Side-chain substitutions in a minibinder against a Bacteroidota polysaccharide deacetylase

The starting design is a helical minibinder of 63 residues that finds no well-defined position on its target, a polysaccharide deacetylase family protein from Bacteroidota. The target sequence may represent one domain of that protein. All structures and all changes in binding described here are computational predictions, and none has been checked by experiment.

Target sequence: MFYLIRNPFVFRQIYRKSLRWKVYASQNEVFLTFDDGPTPELTQSILAILKDYDAKATFFCVGENVKKHPELFRQILDEGHTVGNHSFNHLNAWESEEDYFLENVEKAAELIPSKLFRPPYGKITPNLIEKLKQKYKIVMWTVLSGDFDADVNAKKCFENATRKTKSGDIIVFHDNVKAKENVLEALPKTLAYFAEKGIMVNALPKKSFYLKSKDYT

Starting design: MRKDLKEVLDLFLEMTNQFELKITKKDMKKFKEKIEEYEEEGKNTQDDLDDLFEEMGMILLNR

Predicted starting complex, target first:
């Protein structure tokens, strides 16, 4: 399975006003995000690690998992993190009928009170963008850690998350069983690296955010 | 064509199709020329494949 570590500049430019790939940061900061949770196998460990570094993050939760683990979802919020909608059961927009996909997102919204939405797999269509942007800030990413990949170890996840990372970057980890071993080892190292460099780790802003073309010249 | 390079091209074309970006015969020629460069140079790391994807994207942006 092929995937990109960094989202290419071309797609970030074409959709810079409709999709949120990166944050315009007024200070030296990055934004860690965790997809697919909450999970009993990993969420509490992630939260404990984040607390050790005084870091805040954003959790794009799957509605089905929130339904199964409402106490973990509440703990994410109680510890000062932001949450986002990751559909109810992790649908692929490229393989789903549009109305069914939209209904699935709204079903998750009953449990996840957030205007932040990240499409599962990063897959979305122009029609879905136009419909979803009326209610949501559609959040993509800049950097994919690769933590879900069985052929990738924690050292590689750390390198992916840090090596080319710049202020304002949105970094993806996964809060799921496949990623558990990689996340538990890579996340503390990633946070320690940012702390050493004086880079803050913050939750995504709840207000509108996007990258202006003038700010990239 | 090397399997990993074909996977990069297939993903790129799938994304351009899903975002309704038209690909011309001239565009395809330029993509294939870049892919041949990567194959001849033995570039095969994840960074190399990400760079190839970005270069094909820049071909579209600069046309």
């Amino acid at each position: 399975m092929f995937y990109l570590i960094r989202n290419p500049f071309v797609f970030r430019q074409i959709y810079r006003k409709s999709l949120r790939w990166k944050v315009y940061a007024s200070q030296n900061e990055v934004f860690l995000t965790f997809d697919d949770g909450p999970t009993p196998e990993l969420t509490q460990s992630i939260l404990a690690i984040l607390k050790d570094y005084d870091a805040k993050a954003t959790f794009f939760c799957v509605g089905e998992n929130v339904k199964k683990h409402p106490e973990l979802f509440r703990q994410i919020l109680d510890e000062g993190h932001t949450v986002g909608n990751h559909s109810f059961n992790h649908l692929n927009a490229w393989e789903s009928e549009e109305d069914y996909f939209l209904e699935n997102v709204e079903k998750a919204a009953e449990l996840i009170p957030s205007k932040l939405f990240r499409p599962p797999y990063g897959k979305i269509t122009p029609n879905l963008i136009e419909k979803l942007k009326q209610k949501y800030k559609i959040v993509m990413w800049t950097v994919l850690s690769g933590d879900f990949d069985a052929d990738v170890n924690a050292k590689k996840c750390f390198e992916n998350a840090t090596r080319k990372t710049k202020s304002g970057d949105i970094i993806v980890f996964h809060d799921n069983v496949k990623a558990k071993e990689n996340v538990l080892e890579a996340l503390p190292k990633t946070l320690a690296y940012f702390a050493e460099k004086g880079i803050m780790v913050n939750a995504l802003p709840k207000k509108s955010f996007y990258l202006k073309s003038k700010d990239y010249t | 064509m090397r399997k990993d390079l074909k996977e990069v091209l297939d993903l790129f074309l799938e994304m351009t199709n899903q975002f309704e970006l038209k690909i011309t015969k001239k565009d395809m020629k330029k993509f294939k020329e870049k892919i041949e460069e990567y194959e001849e140079e033995g570039k095969n790391t994840q960074d190399d494949l990400d760079d190839l994807f970005e270069e094909m994207g820049m071909i579209l942006l600069n046309r």

Each design places one or two substitutions in the parent, meaning the best binder found up to that point, and is compared with it.

Q18E/E20Q moves a negative charge from a loop of the binder onto the neighbouring part of helix 1. Because the parent has no settled placement, neither original residue has known partners. The design is a poorer predicted binder. It too lacks a reliable pose, so no contact accounts for the decline.

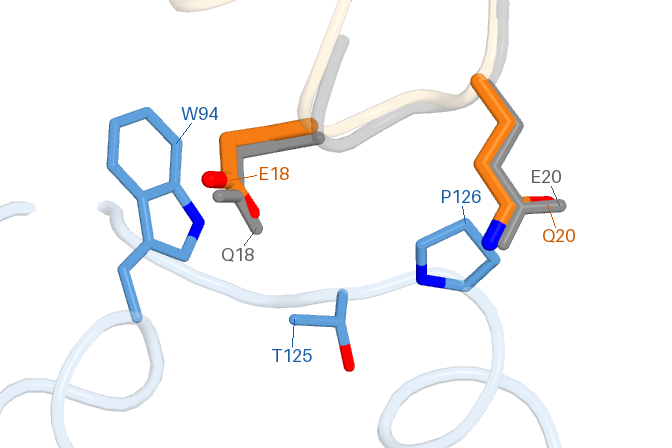
Q18E/E20Q beside target W94, T125 and P126, with old side chains in gray, new ones in orange and target residues in blue. Each close-up shows one of several predicted models, with close polar atoms joined by dashes; only those that persist from model to model count as bonds in the text.

E14L/Q18R exchanges an acid for a hydrophobic residue and an amide for a base, at two helix 1 positions without assigned contacts. Predicted binding is essentially unchanged. The placement stays uncertain, and the starting design remains the parent.

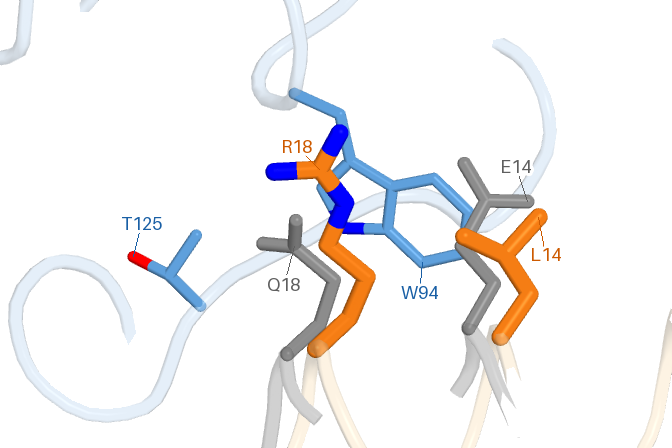
Q18R and E14L shown with target W94 and T125.

E7Y replaces a glutamate early in helix 1, also without a defined partner, with an aromatic ring. This substitution is expected to hurt. The tyrosine brings no dependable pose, leaving the cause open.

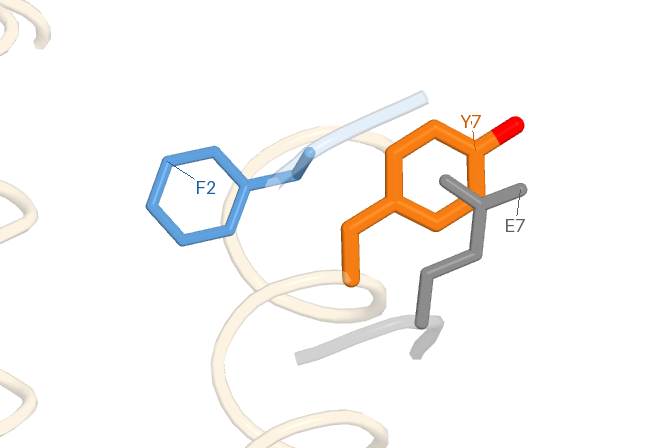
E7Y shown with target F2.

L11R/F19W alters two hydrophobic residues of helix 1 whose contacts are unresolved, giving one a charge and the other a larger ring. The result is a poorer predicted binder, still without a clear placement. Either substitution could be responsible.

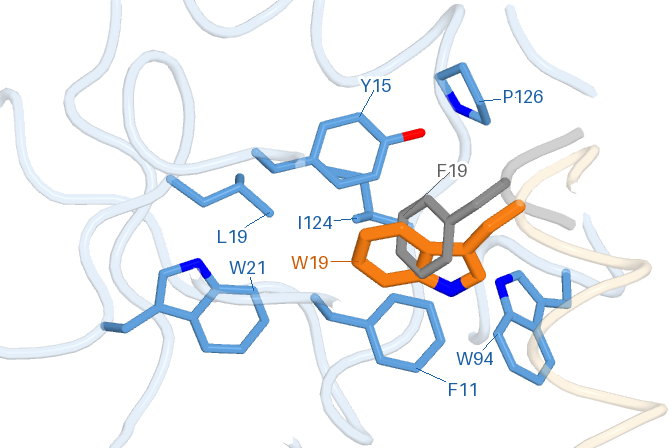
F19W among target F11, Y15, L19, W21, W94, I124 and P126.

L11Q changes the same unplaced leucine on its own, this time to a neutral polar residue. It is expected to make little difference and is not retained. As the binder is still not docked with any certainty, this says little about the leucine's role in a formed interface.

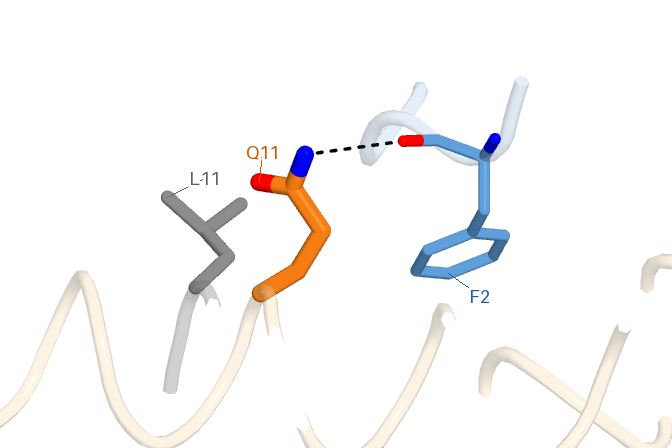
L11Q shown with target F2.

Q46W puts a bulky indole in helix 3, in place of a glutamine with no established partner. The design is a poorer predicted binder. Its pose is again undetermined, so the loss has no structural explanation.

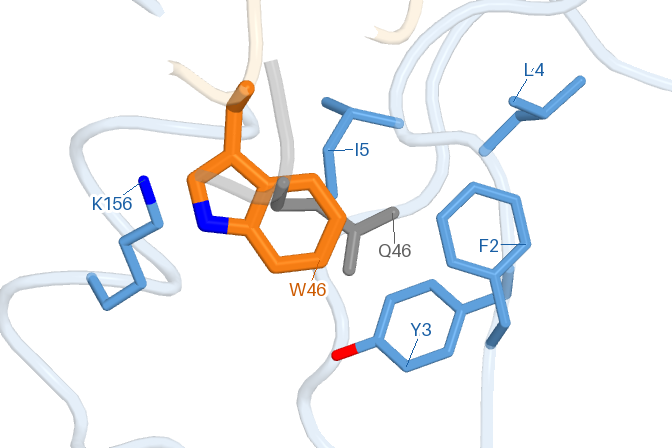
Q46W near target F2, Y3, L4, I5 and K156.

D50E lengthens an acidic side chain in helix 3 by one methylene group. The aspartate, like the rest of the parent, has no assignable contacts. This design is a far better predicted binder and becomes the parent. The complex now takes a defined pose, in which binder E50 lies against target L4 and I5 and forms hydrogen bonds to the backbone of I5 and R6. These residues belong to a loop at the target's N-terminus, where backbone amides can be free to donate hydrogen bonds to a carboxylate. The extra reach probably lets glutamate meet them while its aliphatic stem rests on the hydrophobic side chains alongside.

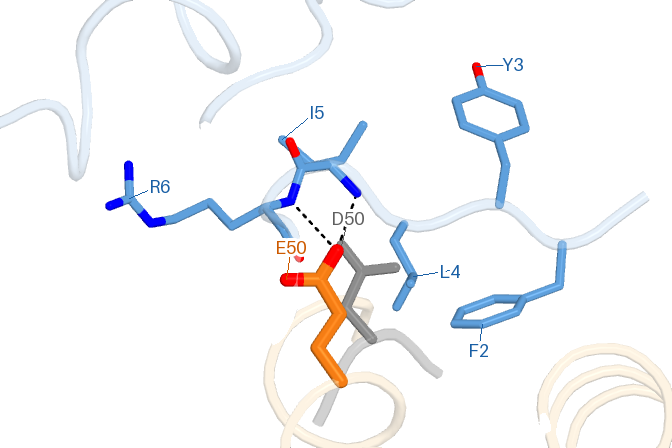
D50E beside the target segment from F2 to R6.

E7Y/F12H changes two helix 1 residues in this new parent. Binder E7 forms a hydrogen bond to the backbone of target F2, and binder F12 rests against F11 in a target helix. Together the substitutions are expected to hurt. The tyrosine lies against target F2 without the hydrogen bond, and the more polar histidine keeps no lasting contact with the target. Both losses are plausible causes, and this design cannot separate them.

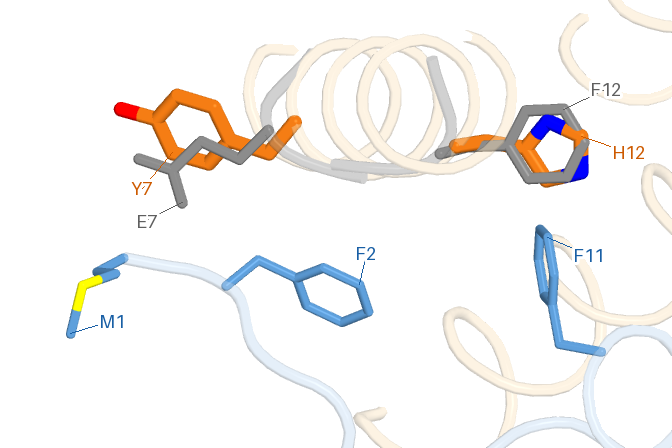
E7Y and F12H shown with target M1, F2 and F11.

D47G removes the side chain of a helix 3 aspartate that forms salt bridges with R163 and K164 in a target loop. The design is a poorer predicted binder. Glycine makes no persistent contact with the target, which suggests that the charge pairing contributes. Its flexibility may also destabilize the helix.

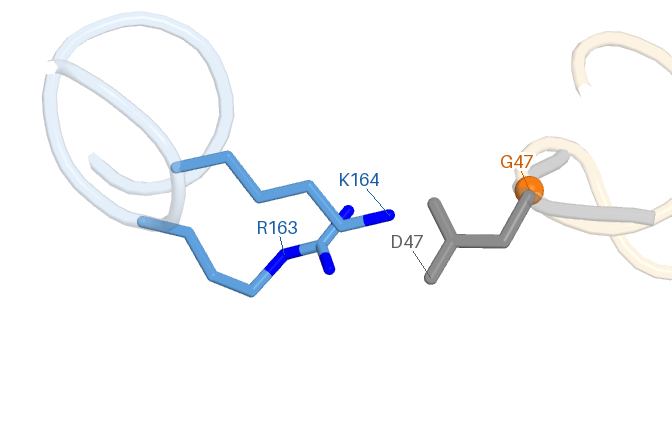
D47G opposite target R163 and K164.

E7F returns to the glutamate that bonds to the backbone of target F2, now as a single substitution. It is expected to hurt. The phenylalanine only grazes F2 and has no polar group with which to replace the hydrogen bond. Since every design with a ring at this position has fallen behind its parent, the backbone interaction appears to be worth more than an aromatic neighbour for F2.

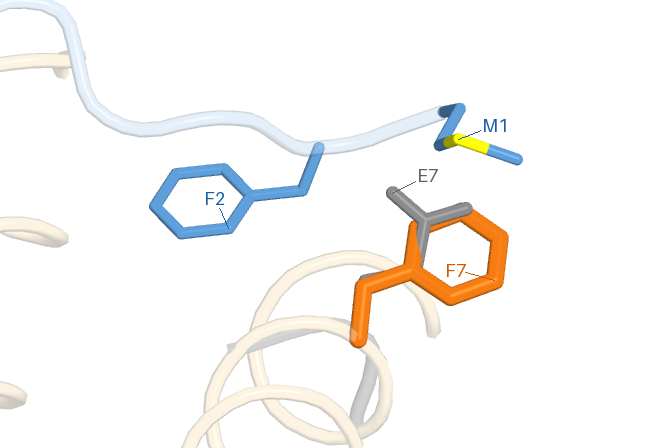
E7F shown with target M1 and F2.

F19M substitutes a flexible hydrophobic chain for the helix 1 ring that contacts target F11 and Y15. Predicted binding stays about level, and the parent is kept. The methionine gives up target F11, but retains Y15, reaches P126 and makes a backbone hydrogen bond to Y15. These gains may offset the loss, implying that the position does not strictly need an aromatic residue.

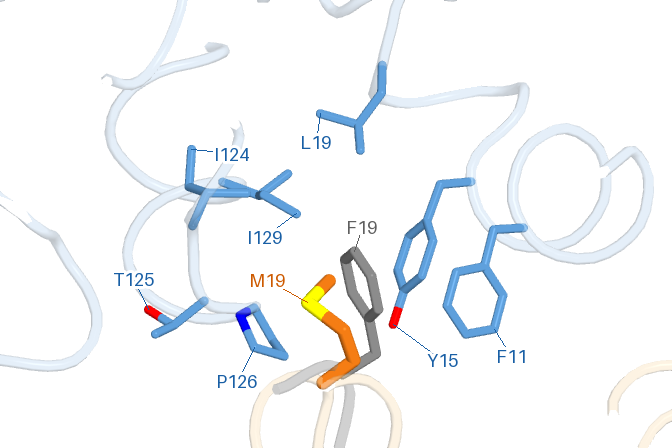
F19M among target F11, Y15, L19, I124, T125, P126 and I129.

F19V replaces that same ring, with its contacts to target F11 and Y15, by a short branched side chain. This is a poorer predicted binder. Valine touches only target Y15, and new contacts elsewhere, from binder M15 to target L4 and from binder E50 to target F2, do not compensate. Taken with the methionine result, this suggests that position 19 needs enough length to span the hydrophobic patch. Valine's low helix propensity may add to the cost.

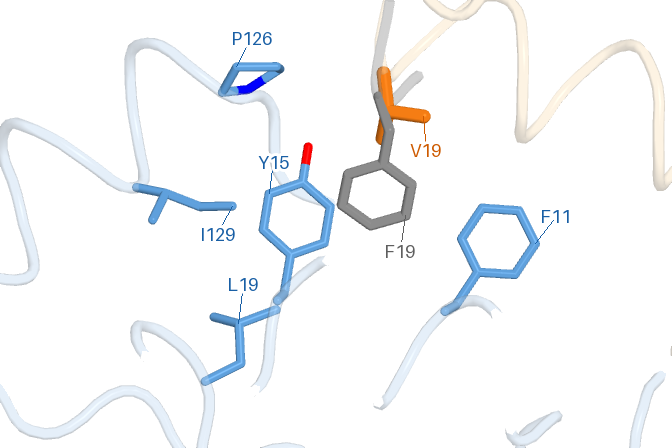
F19V shown with target F11, Y15, L19, P126 and I129.

G57K adds a long, charged side chain in helix 3, where the glycine makes only glancing contact with target V10. The design is a far poorer predicted binder, and the defined pose is lost altogether. A likely explanation is that the absence of a side chain lets helix 3 approach the target helix closely. Lysine would crowd that gap and bring a charge against a hydrophobic surface.

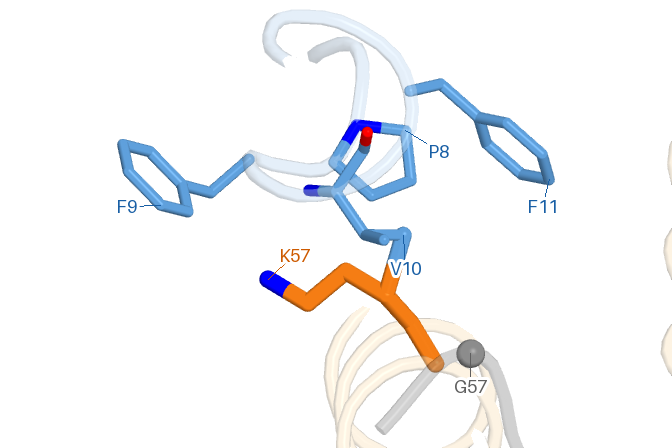
G57K facing target P8, F9, V10 and F11.

M15F/E50M changes one residue in each contacting helix. In the parent, binder M15 lies against target F11, while binder E50 contacts target L4 and I5 and bonds to the backbone of I5 and R6. The pair is expected to hurt. Both new residues nevertheless touch more of the target: the phenylalanine meets L4, F11 and W94, and the methionine extends along F2, L4, I5, R6 and P8. The backbone hydrogen bonds are gone, however, and broader packing may be unable to replace them. That reading agrees with the effect of D50E, although M15F is not tested alone and could share the blame.

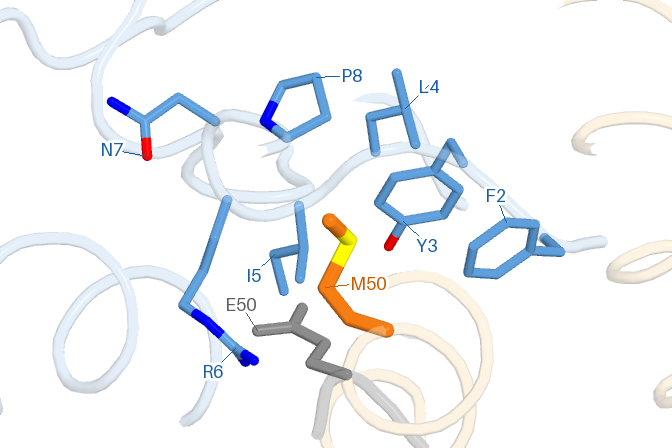
E50M along the target segment from F2 to P8.

D47Y puts a large, neutral ring in place of the aspartate paired with target R163 and K164. The outcome is a poorer predicted binder. Tyrosine merely brushes target K164, and the salt bridges disappear. Glycine and tyrosine differ greatly in size yet both fall short here, which points to the missing negative charge as the common cause.

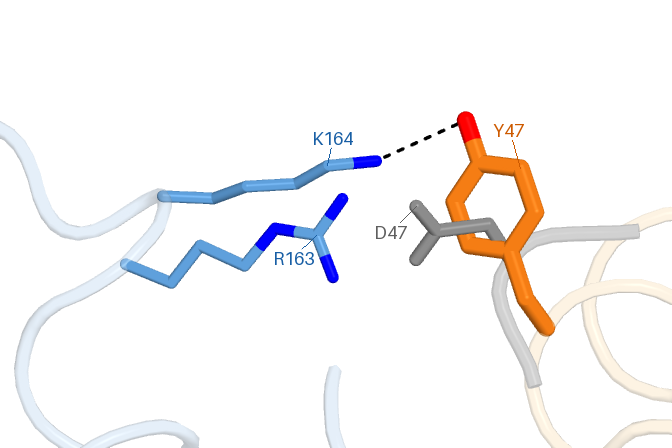
D47Y opposite target R163 and K164.

Q18G/F53M trims two interface residues. Binder Q18, in helix 1, rests on target W94, and binder F53, in helix 3, contacts target L4, P8 and F11. The design is a better predicted binder and takes over as the parent. The glycine lies lightly against target W94, I124, T125 and P126, while the methionine keeps only L4. Elsewhere, binder F19 trades target F11 for I14 and I129, and binder E50 loses its packing against target I5. Removing bulk may allow the binder to settle differently, moving F19 further into the hydrophobic patch. The contacts do not fully explain the gain, and neither substitution can be credited alone.

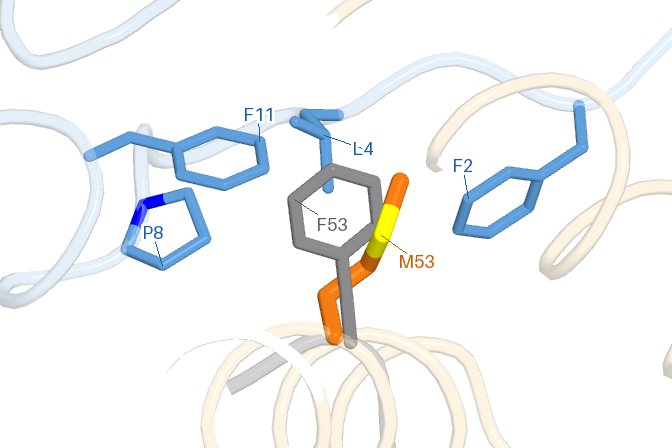
F53M shown with target F2, L4, P8 and F11.

T16F introduces an aromatic ring in helix 1, at a threonine that has no regular contact with the target. This substitution is expected to help and is carried forward. The phenylalanine fits against target F11 and I14, and binder L21, in the adjoining loop, also gains contact with target I14. The ring probably covers hydrophobic surface that threonine cannot reach, and does so without giving up an existing interaction.

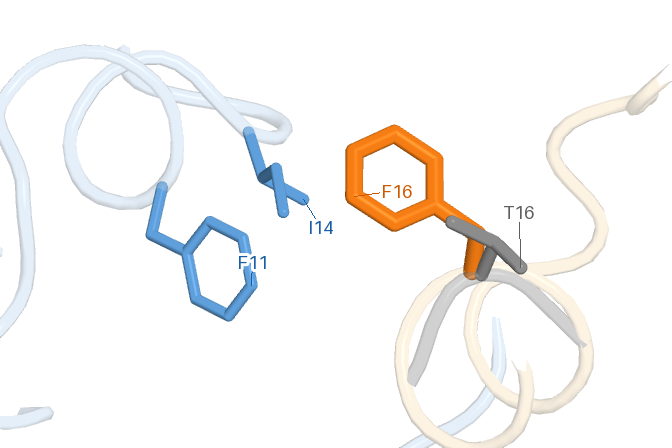
T16F beside target F11 and I14.

The best design overall carries T16F/Q18G/D50E/F53M. It is a far better predicted binder than the starting design, and its interface is modelled with confidence.

Final design: MRKDLKEVLDLFLEMFNGFELKITKKDMKKFKEKIEEYEEEGKNTQDDLEDLMEEMGMILLNR

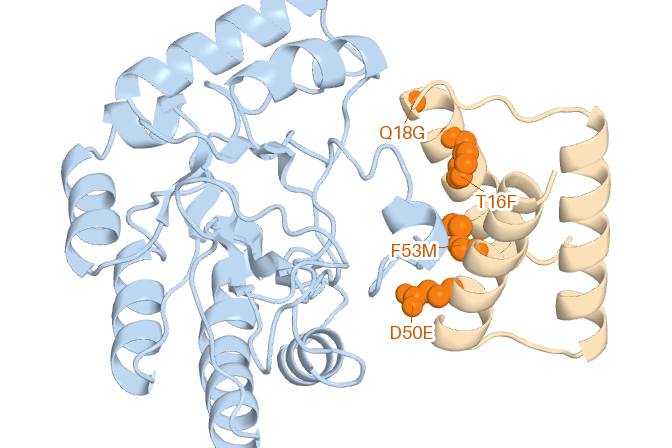
The whole final complex, with the target in pale blue, the binder in pale orange and the side chains that differ from the start as orange spheres.

For this target, the predictions favor a binder that pairs polar anchors with a fitted hydrophobic face. The anchors mainly engage the backbone near the target's N-terminus. Glutamate at binder position 50 bonds to target I5 and R6, and glutamate at position 7 bonds to target F2. In the final model, binder Q46 adds a bond to the backbone of target Y3, and binder E54 to that of F9 and V10, although neither is varied in a docked design. An acid at binder position 47 suits the basic pair of target R163 and K164.

The hydrophobic face covers the target's N-terminal loop and the helix that follows it. Binder V8, L11 and L49 gather around target F2, binder F12, M15, F16 and M53 surround target F11, and binder L61 meets target V10. Position 16 benefits from an aromatic ring reaching target F11 and I14. Position 19 calls for a long hydrophobic side chain, with phenylalanine contacting target I14, Y15, L19, I124 and I129 in the final model and methionine performing comparably in an earlier parent. Glycine at 18 and methionine at 53 are supported only as a pair.

The predictions argue against shortening position 50 to aspartate, putting aromatic rings at position 7, removing the charge at 47 or shrinking position 19 to valine. They argue most strongly against lysine at position 57, where glycine appears to leave room for target V10. In these models, added hydrophobic bulk pays where it reaches unused nonpolar surface, and does not where it displaces a backbone hydrogen bond or a salt bridge.